Reading an interface one replacement at a time: a minibinder against a DUF985 domain-containing protein

The target is a DUF985 domain-containing protein from Bacteroidota, and the sequence used may be one domain of it.

Target sequence: MQFSAIDYINNLKLLPHPEGGYYKETYRSSSLIEGNGEFPCGRAFATAIYFLIEANNFSAFHKIKSDETWHFYGGSALEVIELDVFGKLTSTVVGPDILNGQLLQYTVAAGNWFASRVLNGAPFSLVGCTVAPGFDFRDFEMAQRQDLLNSFPKYSDIITALTR

Starting minibinder, 63 residues: QIYEFDFEFFDDEGQLISYLRFLEYMIKEAMEDDGDDEDDEEYLEELYYMYYQLLEEMKKRKQ

Co-folded model of the target and the binder:
Amino acid sequence: MQFSAIDYINNLKLLPHPEGGYYKETYRSSSLIEGNGEFPCGRAFATAIYFLIEANNFSAFHKIKSDETWHFYGGSALEVIELDVFGKLTSTVVGPDILNGQLLQYTVAAGNWFASRVLNGAPFSLVGCTVAPGFDFRDFEMAQRQDLLNSFPKYSDIITALTR
Amino acid sequence: QIYEFDFEFFDDEGQLISYLRFLEYMIKEAMEDDGDDEDDEEYLEELYYMYYQLLEEMKKRKQ
């Protein structure tokens, strides 16, 4: 049995995410970190969300201070695109087809710019995203299109496609 | 497409308030962009529309 995007949105009570797509936080550790030079005291050890993206939308390029692990749950495979601090672009497909290079889970390293979109011709993807130390919106930075184009001019097409 | 909230999707008022603060942060970040392209204006309009829905709901709940 296959569920539609709207089935997931309604039954999991997903809310729109400012970066694009839909999400619901399902876990936030009650344990809090003591803080260090990278993170203030009081961040959760980890957070997890459901995240759903439809074919006519994308998760825009953004970065956070924590690693973010993507877990495939349903729908179609999802492309995760990264730009690292050295200007290297990578594309990773998170999805169920393990015989053809898709990964069931994948970790985006802290500080990389990353974006995601559903593979061509597919209606939606449902994933989980785990962030450790836990997500805080004050760490969230959405890329500005022109700034990213200036920094990475050879990737202008994909940057334009995946920025707001 | 303008998003209309179903406020029963929020688990509690804490989640709604957290979402409101996140939207405020995102609007502030979007306003600091000095670009004039059509995508930037449409995105900011969508954020404001969501934001004002949440403010109106919070106002109703304070009564």

Every verdict on binding below comes from a computed interface score, and the structures are computed too; nothing here was measured.

The first variant made four replacements in the binder: F9→Y and F10→Y in the loop near its start, D37→S in a later loop, and D39→E in helix 2. It scored far below the working design, which at this point was the starting design. Before the change, F9 packed on target I9 and K13 while its own backbone H-bonded to K24, F10 packed on L15, and D37 and D39 both formed salt bridges with R145. The variant gave no reliable predicted pose, so its new contacts can't be read, nor can the blame be assigned. All four were dropped.

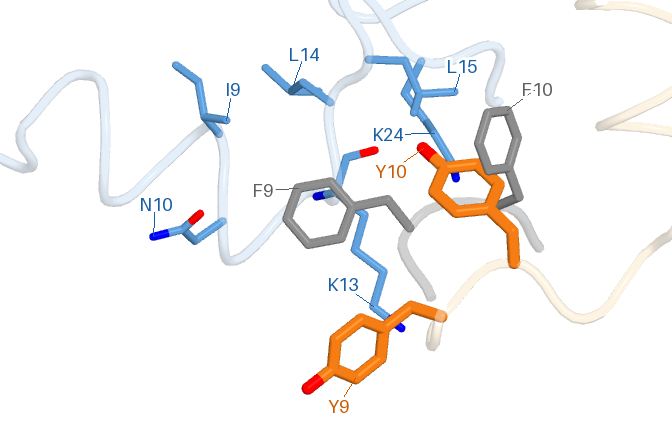
Close-up of F9→Y and F10→Y, with the variant laid onto the earlier design's pose; the old side chains are gray, the new ones orange, and the target's residues, including I9, K13, L15 and K24, blue. In every panel, a dashed line is a polar contact in that particular model; the text counts only contacts that most of the models share.

The next variant tested F9→A alone. It was predicted to bind far worse. A9 kept its backbone H-bond to target K24 and still touched K13, along with L15, but the packing on I9 was gone. Farther off, Q15 lost its H-bond to K24 and D39 its salt bridge with R145. With a single replacement the result belongs to position 9, and the likely reason is size: alanine is too small to replace the phenylalanine ring. F9 stayed.

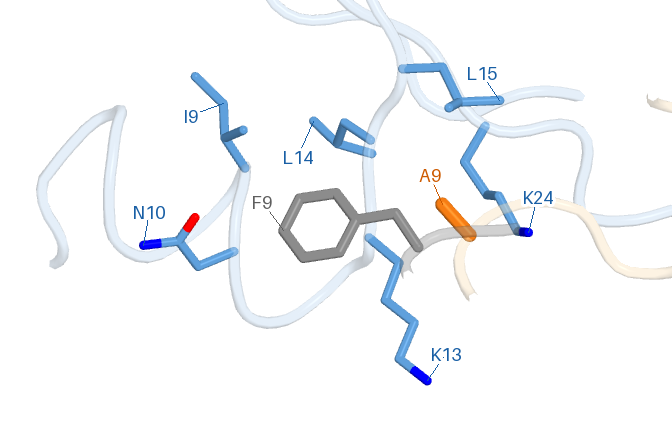
Close-up of F9→A, with target residues I9, K13, L15 and K24.

Another single replacement followed, E29→Q in helix 1. This variant was superior by the score, and Q29 was carried forward into a new working design. E29 had only grazed target Q144, whereas the side chain of Q29 H-bonded to the backbone of F140 and M142. A neutral amide probably suits this stretch of backbone better than a charged carboxylate. Y3 also gained H-bonds to N57 and to the backbone of G21, while Q15 lost its H-bond to K24.

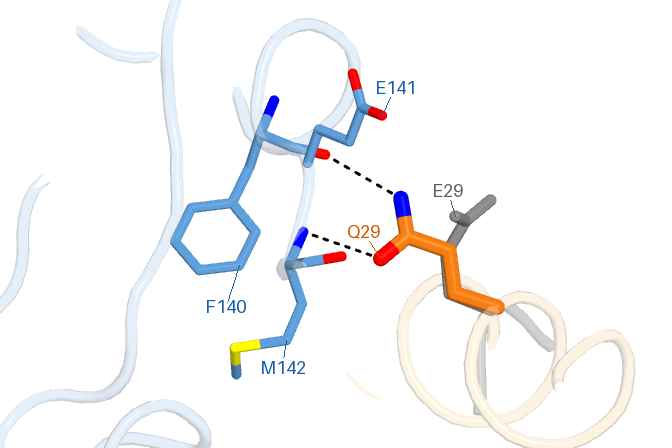
Close-up of E29→Q, with target residues F140, E141 and M142.

Then came Q1→L, at the start of the binder, together with L23→G in helix 1. The pair was predicted to destabilize the complex badly. Q1 had made only slight contact with target N56 and N57, while L23 had packed on P18. No trustworthy pose was predicted, so the contacts cannot say which replacement did the harm, and neither was kept.

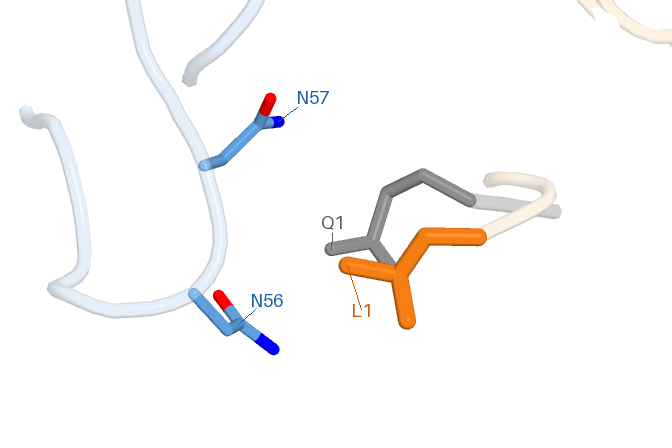
Close-up of Q1→L, with the variant laid onto the earlier design's pose, and target residues N56 and N57.

F5→T in the first loop and D33→L in the loop after helix 1 were tried together, and the variant scored far below the working design. Both new side chains held the old contacts: T5 with target P16, L33 with Q144. The losses lay elsewhere, as F9 gave up its packing on N10 and its backbone H-bond to K24, and Y3 its H-bond to the backbone of G21. Why these two replacements would disturb those neighbors is not clear from the contacts. The working design was unchanged.

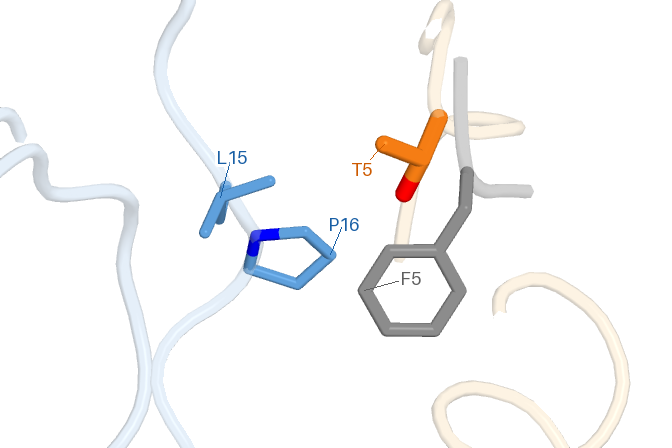
Close-up of F5→T, with target residues L15 and P16.

D33→S revisited the same loop, paired with D40→H in helix 2. This variant was predicted to bind better, and both replacements were carried forward. S33 still packed on target Q144, and H40 lay at the edge of Q144 and R164, where D40 had just touched R164. F22 regained packing on F135, and L47 took over from L23 against P18. These shifts are small and don't really explain the gain, which belongs to the pair.

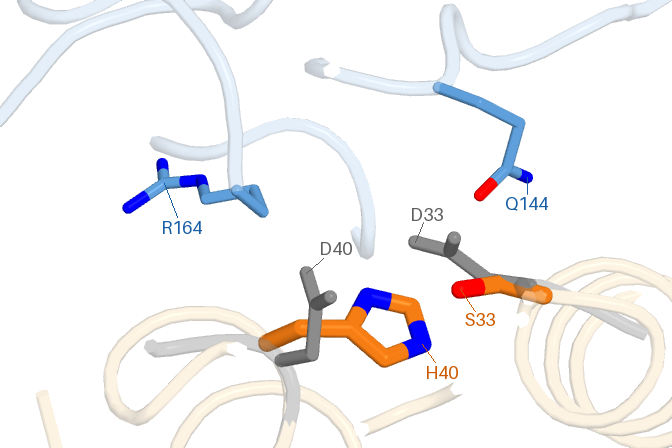
Close-up of D33→S and D40→H, with target residues Q144 and R164.

The next variant combined E4→S in the first loop with S18→N, F22→A and M26→Y in helix 1. It was inferior by the score. F22 had packed on target H17, P18, F135, F137 and F140, but A22 reached only F137. Y26 kept the contacts of M26 with P18, F140 and M142 and added E19. Positions 4 and 18 had little or no contact either way. The lost bulk at position 22 is a plausible cause, though four changes came together. None was kept.

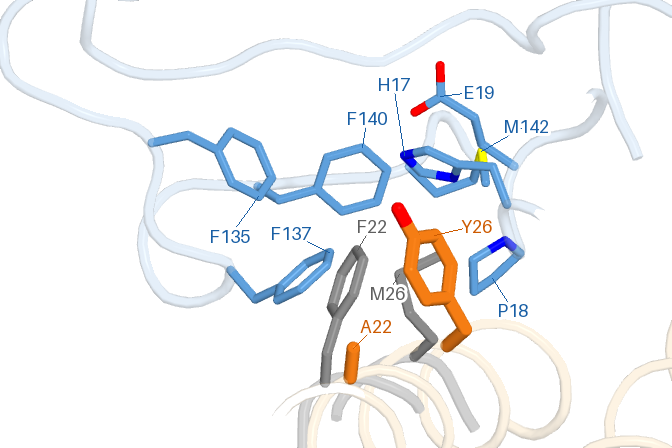
Close-up of M26→Y and F22→A, with target residues H17, P18, E19, F135, F137, F140 and M142.

Four more replacements came next: Q1→M and E4→I in the first loop, and Q15→E and Y25→H in helix 1. The variant scored above the working design, and all four were carried forward. I4 now packed on target I9 and Y22, with its own backbone H-bonded to Y22, where E4 had touched nothing steadily. E15 formed a salt bridge with K24, which Q15 had merely brushed. H25 still packed on F137 and R138 and H-bonded to target backbone, now at F137 and F140. M1 kept the packing on N57. The new salt bridge and the greasy contact at position 4 probably helped, but the credit is shared.

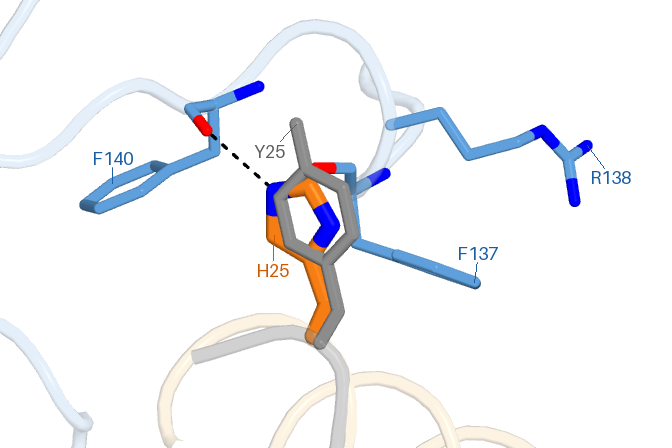
Close-up of Y25→H, with target residues F137, R138 and F140.

Against this new working design, E15→Y, L23→F and E32→Q in helix 1 were joined by Y43→F in helix 2. The variant was predicted to bind far worse. Y15 packed on target L15 but gave up the salt bridge with K24. F43 kept R164 but lost both the packing on M142 and the H-bond to the backbone of P18, as expected for a ring without a hydroxyl. F23 packed on P18, and Q32 still only grazed Q144. The polar losses at 15 and 43 may both matter; they can't be separated.

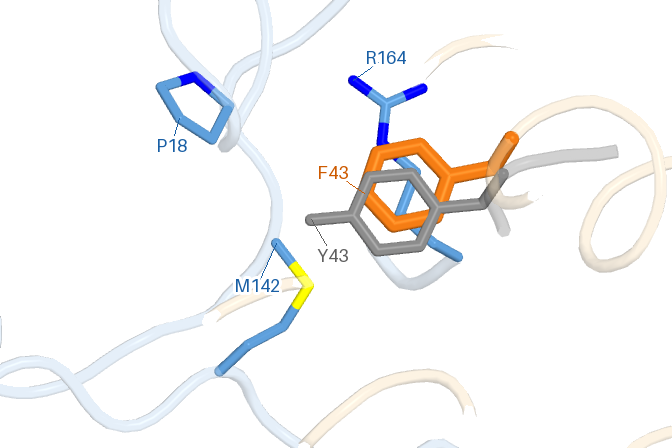
Close-up of Y43→F, with target residues P18, M142 and R164.

I4→F and D11→S in the first loop were tried with F22→Y and H25→F in helix 1. By the score this variant was inferior. F4 lost target I9 and Y22 and merely brushed P16. S11 swapped the salt bridge with K24 for an H-bond, Y22 lost its packing on F140, and F25 kept F137 and R138 but not the H-bonds to backbone. Phenylalanine has no polar side-chain group to make those bonds, which may be part of the cost. The working design stood.

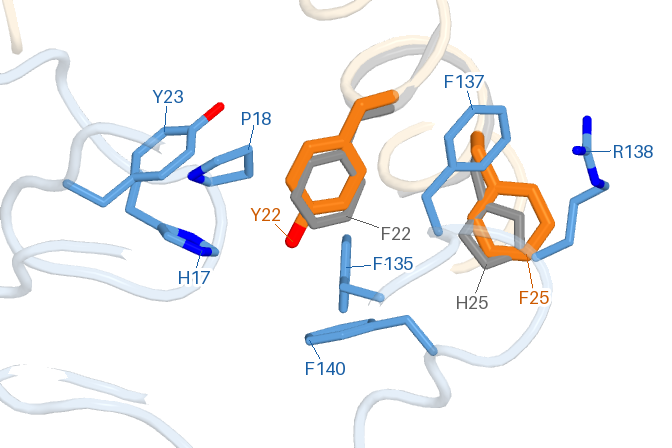
Close-up of F22→Y and H25→F, with target residues H17, P18, F135, F137, R138 and F140.

Next, Y3→W in the first loop, E15→D and E32→D in helix 1, and D37→F in the loop before helix 2 were made together. They were predicted to destabilize the complex strongly. W3 still packed on target P16 and Y22 but lost G21 and the H-bond to N57. D15 held the salt bridge with K24, whereas F37 packed on R145 without the salt bridge D37 had made. Losing a negative charge beside an arginine is a reasonable suspect, not a proven one. All four were set aside.

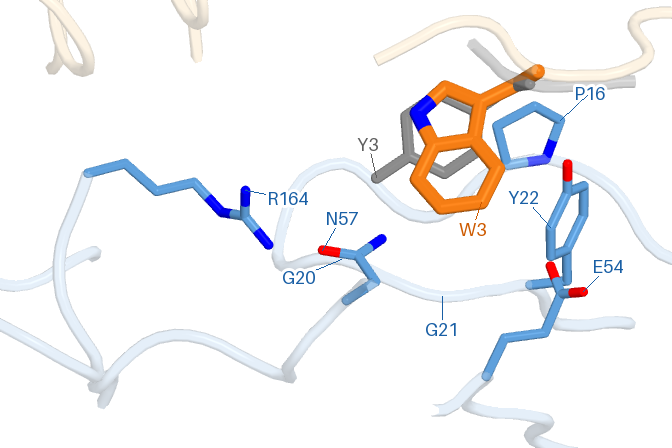
Close-up of Y3→W, with target residues P16, G21, Y22 and N57.

R21→G in helix 1 and Y43→H in helix 2 formed the next variant, which scored below the working design. G21 hardly met target F137, on which R21 had packed. H43 kept R164 but lost M142 and the H-bond to the backbone of P18. Both positions lost contact, so this variant alone cannot divide the blame.

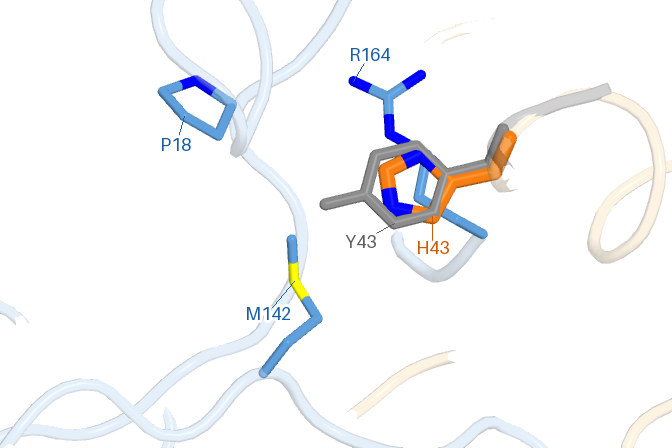
Close-up of Y43→H, with target residues P18, M142 and R164.

The following variant carried D11→E, E15→L, D39→L and Y43→R. Its score fell far below that of the working design. E11 made salt bridges with both target K13 and K24, but L15 and L39 gave up theirs with K24 and R145. R43 kept the H-bond to the backbone of P18 yet lost M142 and put a positive charge near R164. Lost attraction and added repulsion fit the result, with the shares unknown.

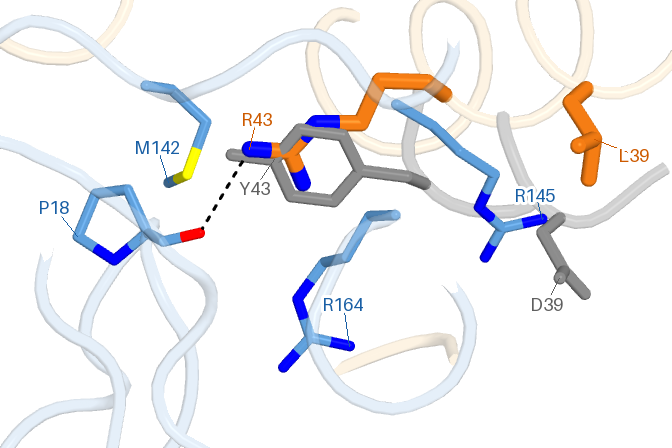
Close-up of Y43→R and D39→L, with target residues P18, M142, R145 and R164.

Three replacements in the first loop, I4→M, F9→M and F10→E, were combined with R21→N in helix 1. This variant was predicted to bind worse. M4 still packed on target Y22, with its backbone H-bond intact, and exchanged I9 for I6. N21 stayed on F137. M9 and E10, however, lost all steady contact, where F9 had held I9, N10, K13 and K24 and F10 had held L15. The emptied pair of aromatic positions is the likelier source of the loss.

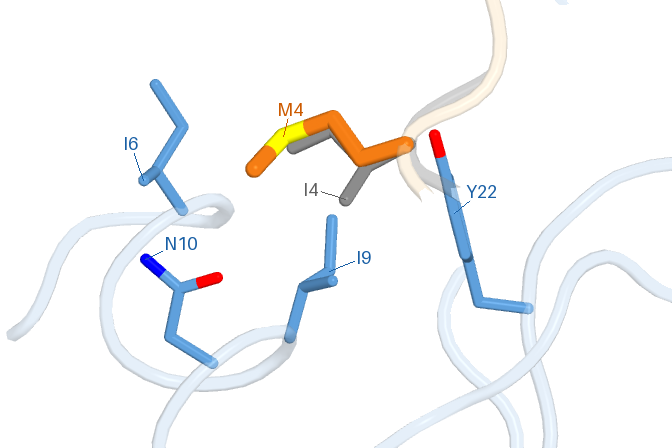
Close-up of I4→M, with target residues I6, I9, N10 and Y22.

F9→A returned, now in the improved background and alongside S18→D in helix 1. The variant was inferior by the score. A9 kept target K13 and the backbone H-bond to K24 but lost I9 and N10. I4 also lost I9 and its backbone H-bond to Y22. Position 18 touched nothing before or after. This agrees with the earlier single test of F9→A, and the small side chain is again the probable reason.

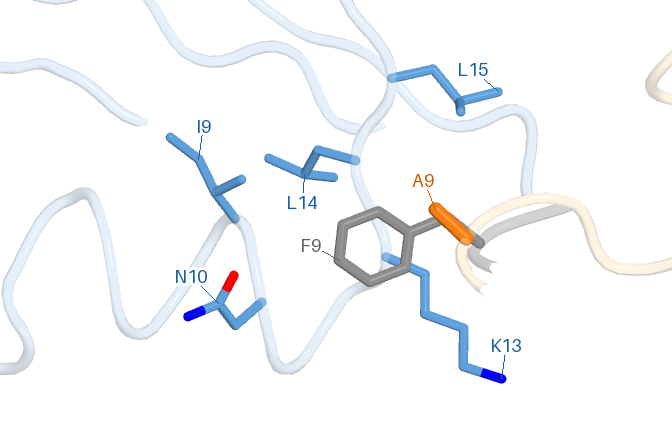
Close-up of F9→A, with target residues I9, N10, K13 and L15.

I4→V, D6→M and F9→L in the first loop came with S33→Y in the loop after helix 1. The variant was predicted to bind far worse, and in a different pose. V4 had no steady contact. M6 packed on target P18 and F137, L9 on P18, F137 and F140, and Y33 on I6 and N10 with an H-bond to N11. Because the whole binder had moved, these contacts can't be set side by side with the old ones to judge any single replacement.

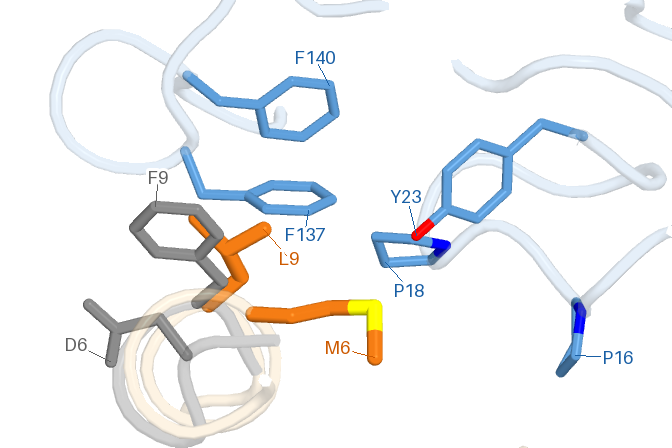
Close-up of F9→L and D6→M, with the old binder laid onto the new pose, and target residues P18, F137 and F140.

I4→V was tried again, with F22→I and H25→Q in helix 1 and Y43→H in helix 2. The score dropped far below the working design's. V4 again made no steady contact, I22 kept only target F135, Q25 kept only the H-bond to the backbone of F140, and H43 kept only R164. Each position lost part of its hold, and the smaller, non-aromatic I22 may account for some of the damage.

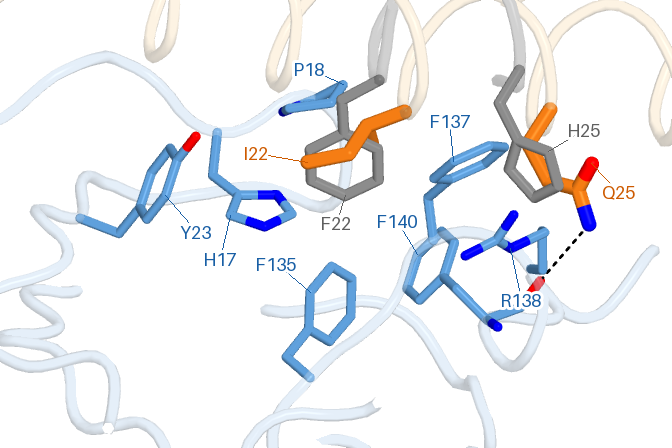
Close-up of F22→I and H25→Q, with target residues H17, P18, F135, F137, R138 and F140.

F9→W in the first loop, F22→S in helix 1, and D39→E and L47→I in helix 2 made up the next variant. It was predicted to destabilize the complex by a wide margin. W9 kept every contact of F9, and E39 kept the salt bridge with target R145, though not the packing. S22 scarcely touched F137, and I47 lost its slight contact with P18. A small polar residue in place of F22 is the likeliest weakness, though not an isolated one.

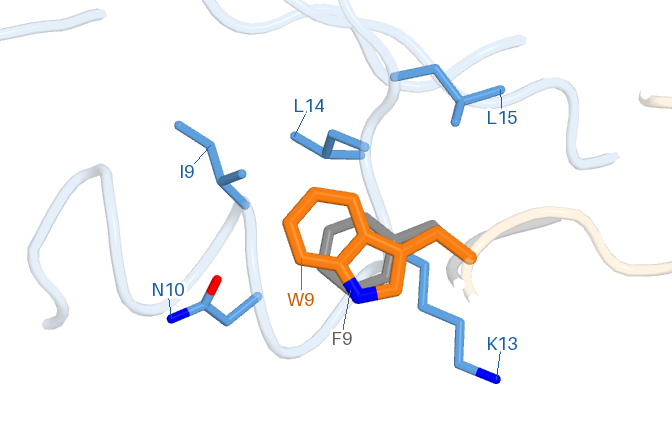
Close-up of F9→W, with target residues I9, N10, K13 and L15.

R21→G was then tested alone, and the variant scored below the working design. G21 barely met target F137, and the only other change was a gain, Y19 packing on L15. Here the loss can be pinned on position 21: glycine has no side chain to cover the phenylalanine. R21 stayed.

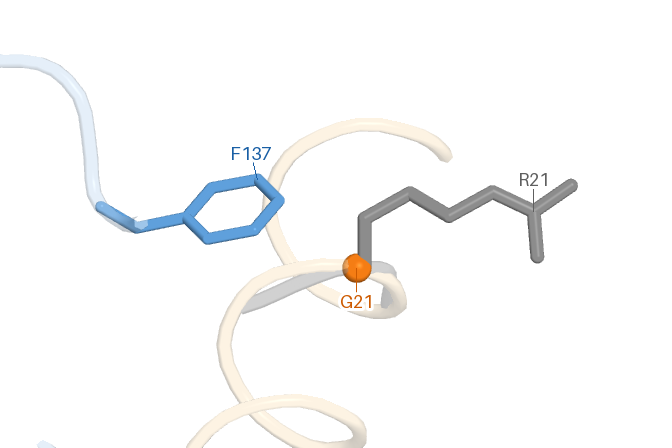
Close-up of R21→G, with target residue F137.

The best design overall is therefore the one that took up Q1→M, E4→I, Q15→E and Y25→H on top of E29→Q, D33→S and D40→H. It is predicted to bind far better than the starting design.

Best design: MIYIFDFEFFDDEGELISYLRFLEHMIKQAMESDGDDEDHEEYLEELYYMYYQLLEEMKKRKQ

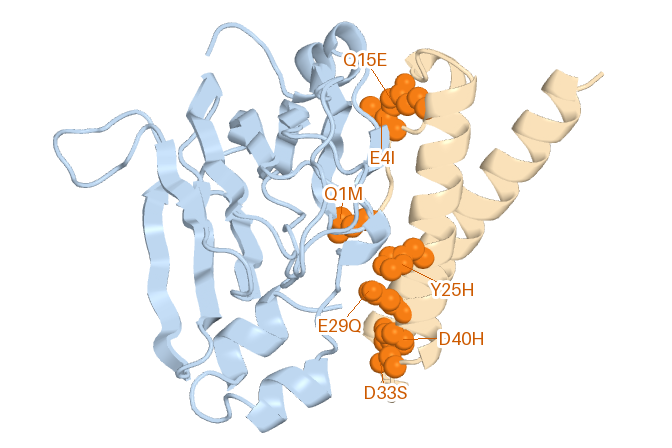
The whole final complex, with the target pale blue, the binder pale orange, and the side chains that differ from the start shown as orange spheres.

What do the predictions favor against this target? The firmest lessons come from single replacements. Position 9 wants a large aromatic side chain against target I9, N10 and K13: alanine lost on its own and again in company. Tryptophan kept the contacts, but its variant carried other changes, so it remains unsettled. Position 21 needs a side chain that covers F137, and glycine should be avoided. Position 29 favors neutral glutamine, H-bonded to the backbone of F140 and M142, over glutamate.

Other lessons rest on grouped changes and deserve more caution. Position 22 appears to want phenylalanine, set among H17, P18, F135, F137 and F140; alanine, serine, isoleucine and tyrosine all appeared in losing variants. Position 43 seems to suit tyrosine, which combines packing on M142 and R164 with an H-bond to the backbone of P18; phenylalanine, histidine and arginine each lost some of that. At position 4, isoleucine came in with a winning group, while valine twice lost its contacts.

The target also offers positive charges. Acidic residues at 11 and 15 face K24, and those at 37 and 39 face R145. Keeping them is the sensible default, though no variant tested one alone, and some losing variants kept their salt bridges. Above all, avoid trimming the aromatic side chains that fill the contact with the target, and avoid trading acidic partners of its lysine and arginine for greasy ones.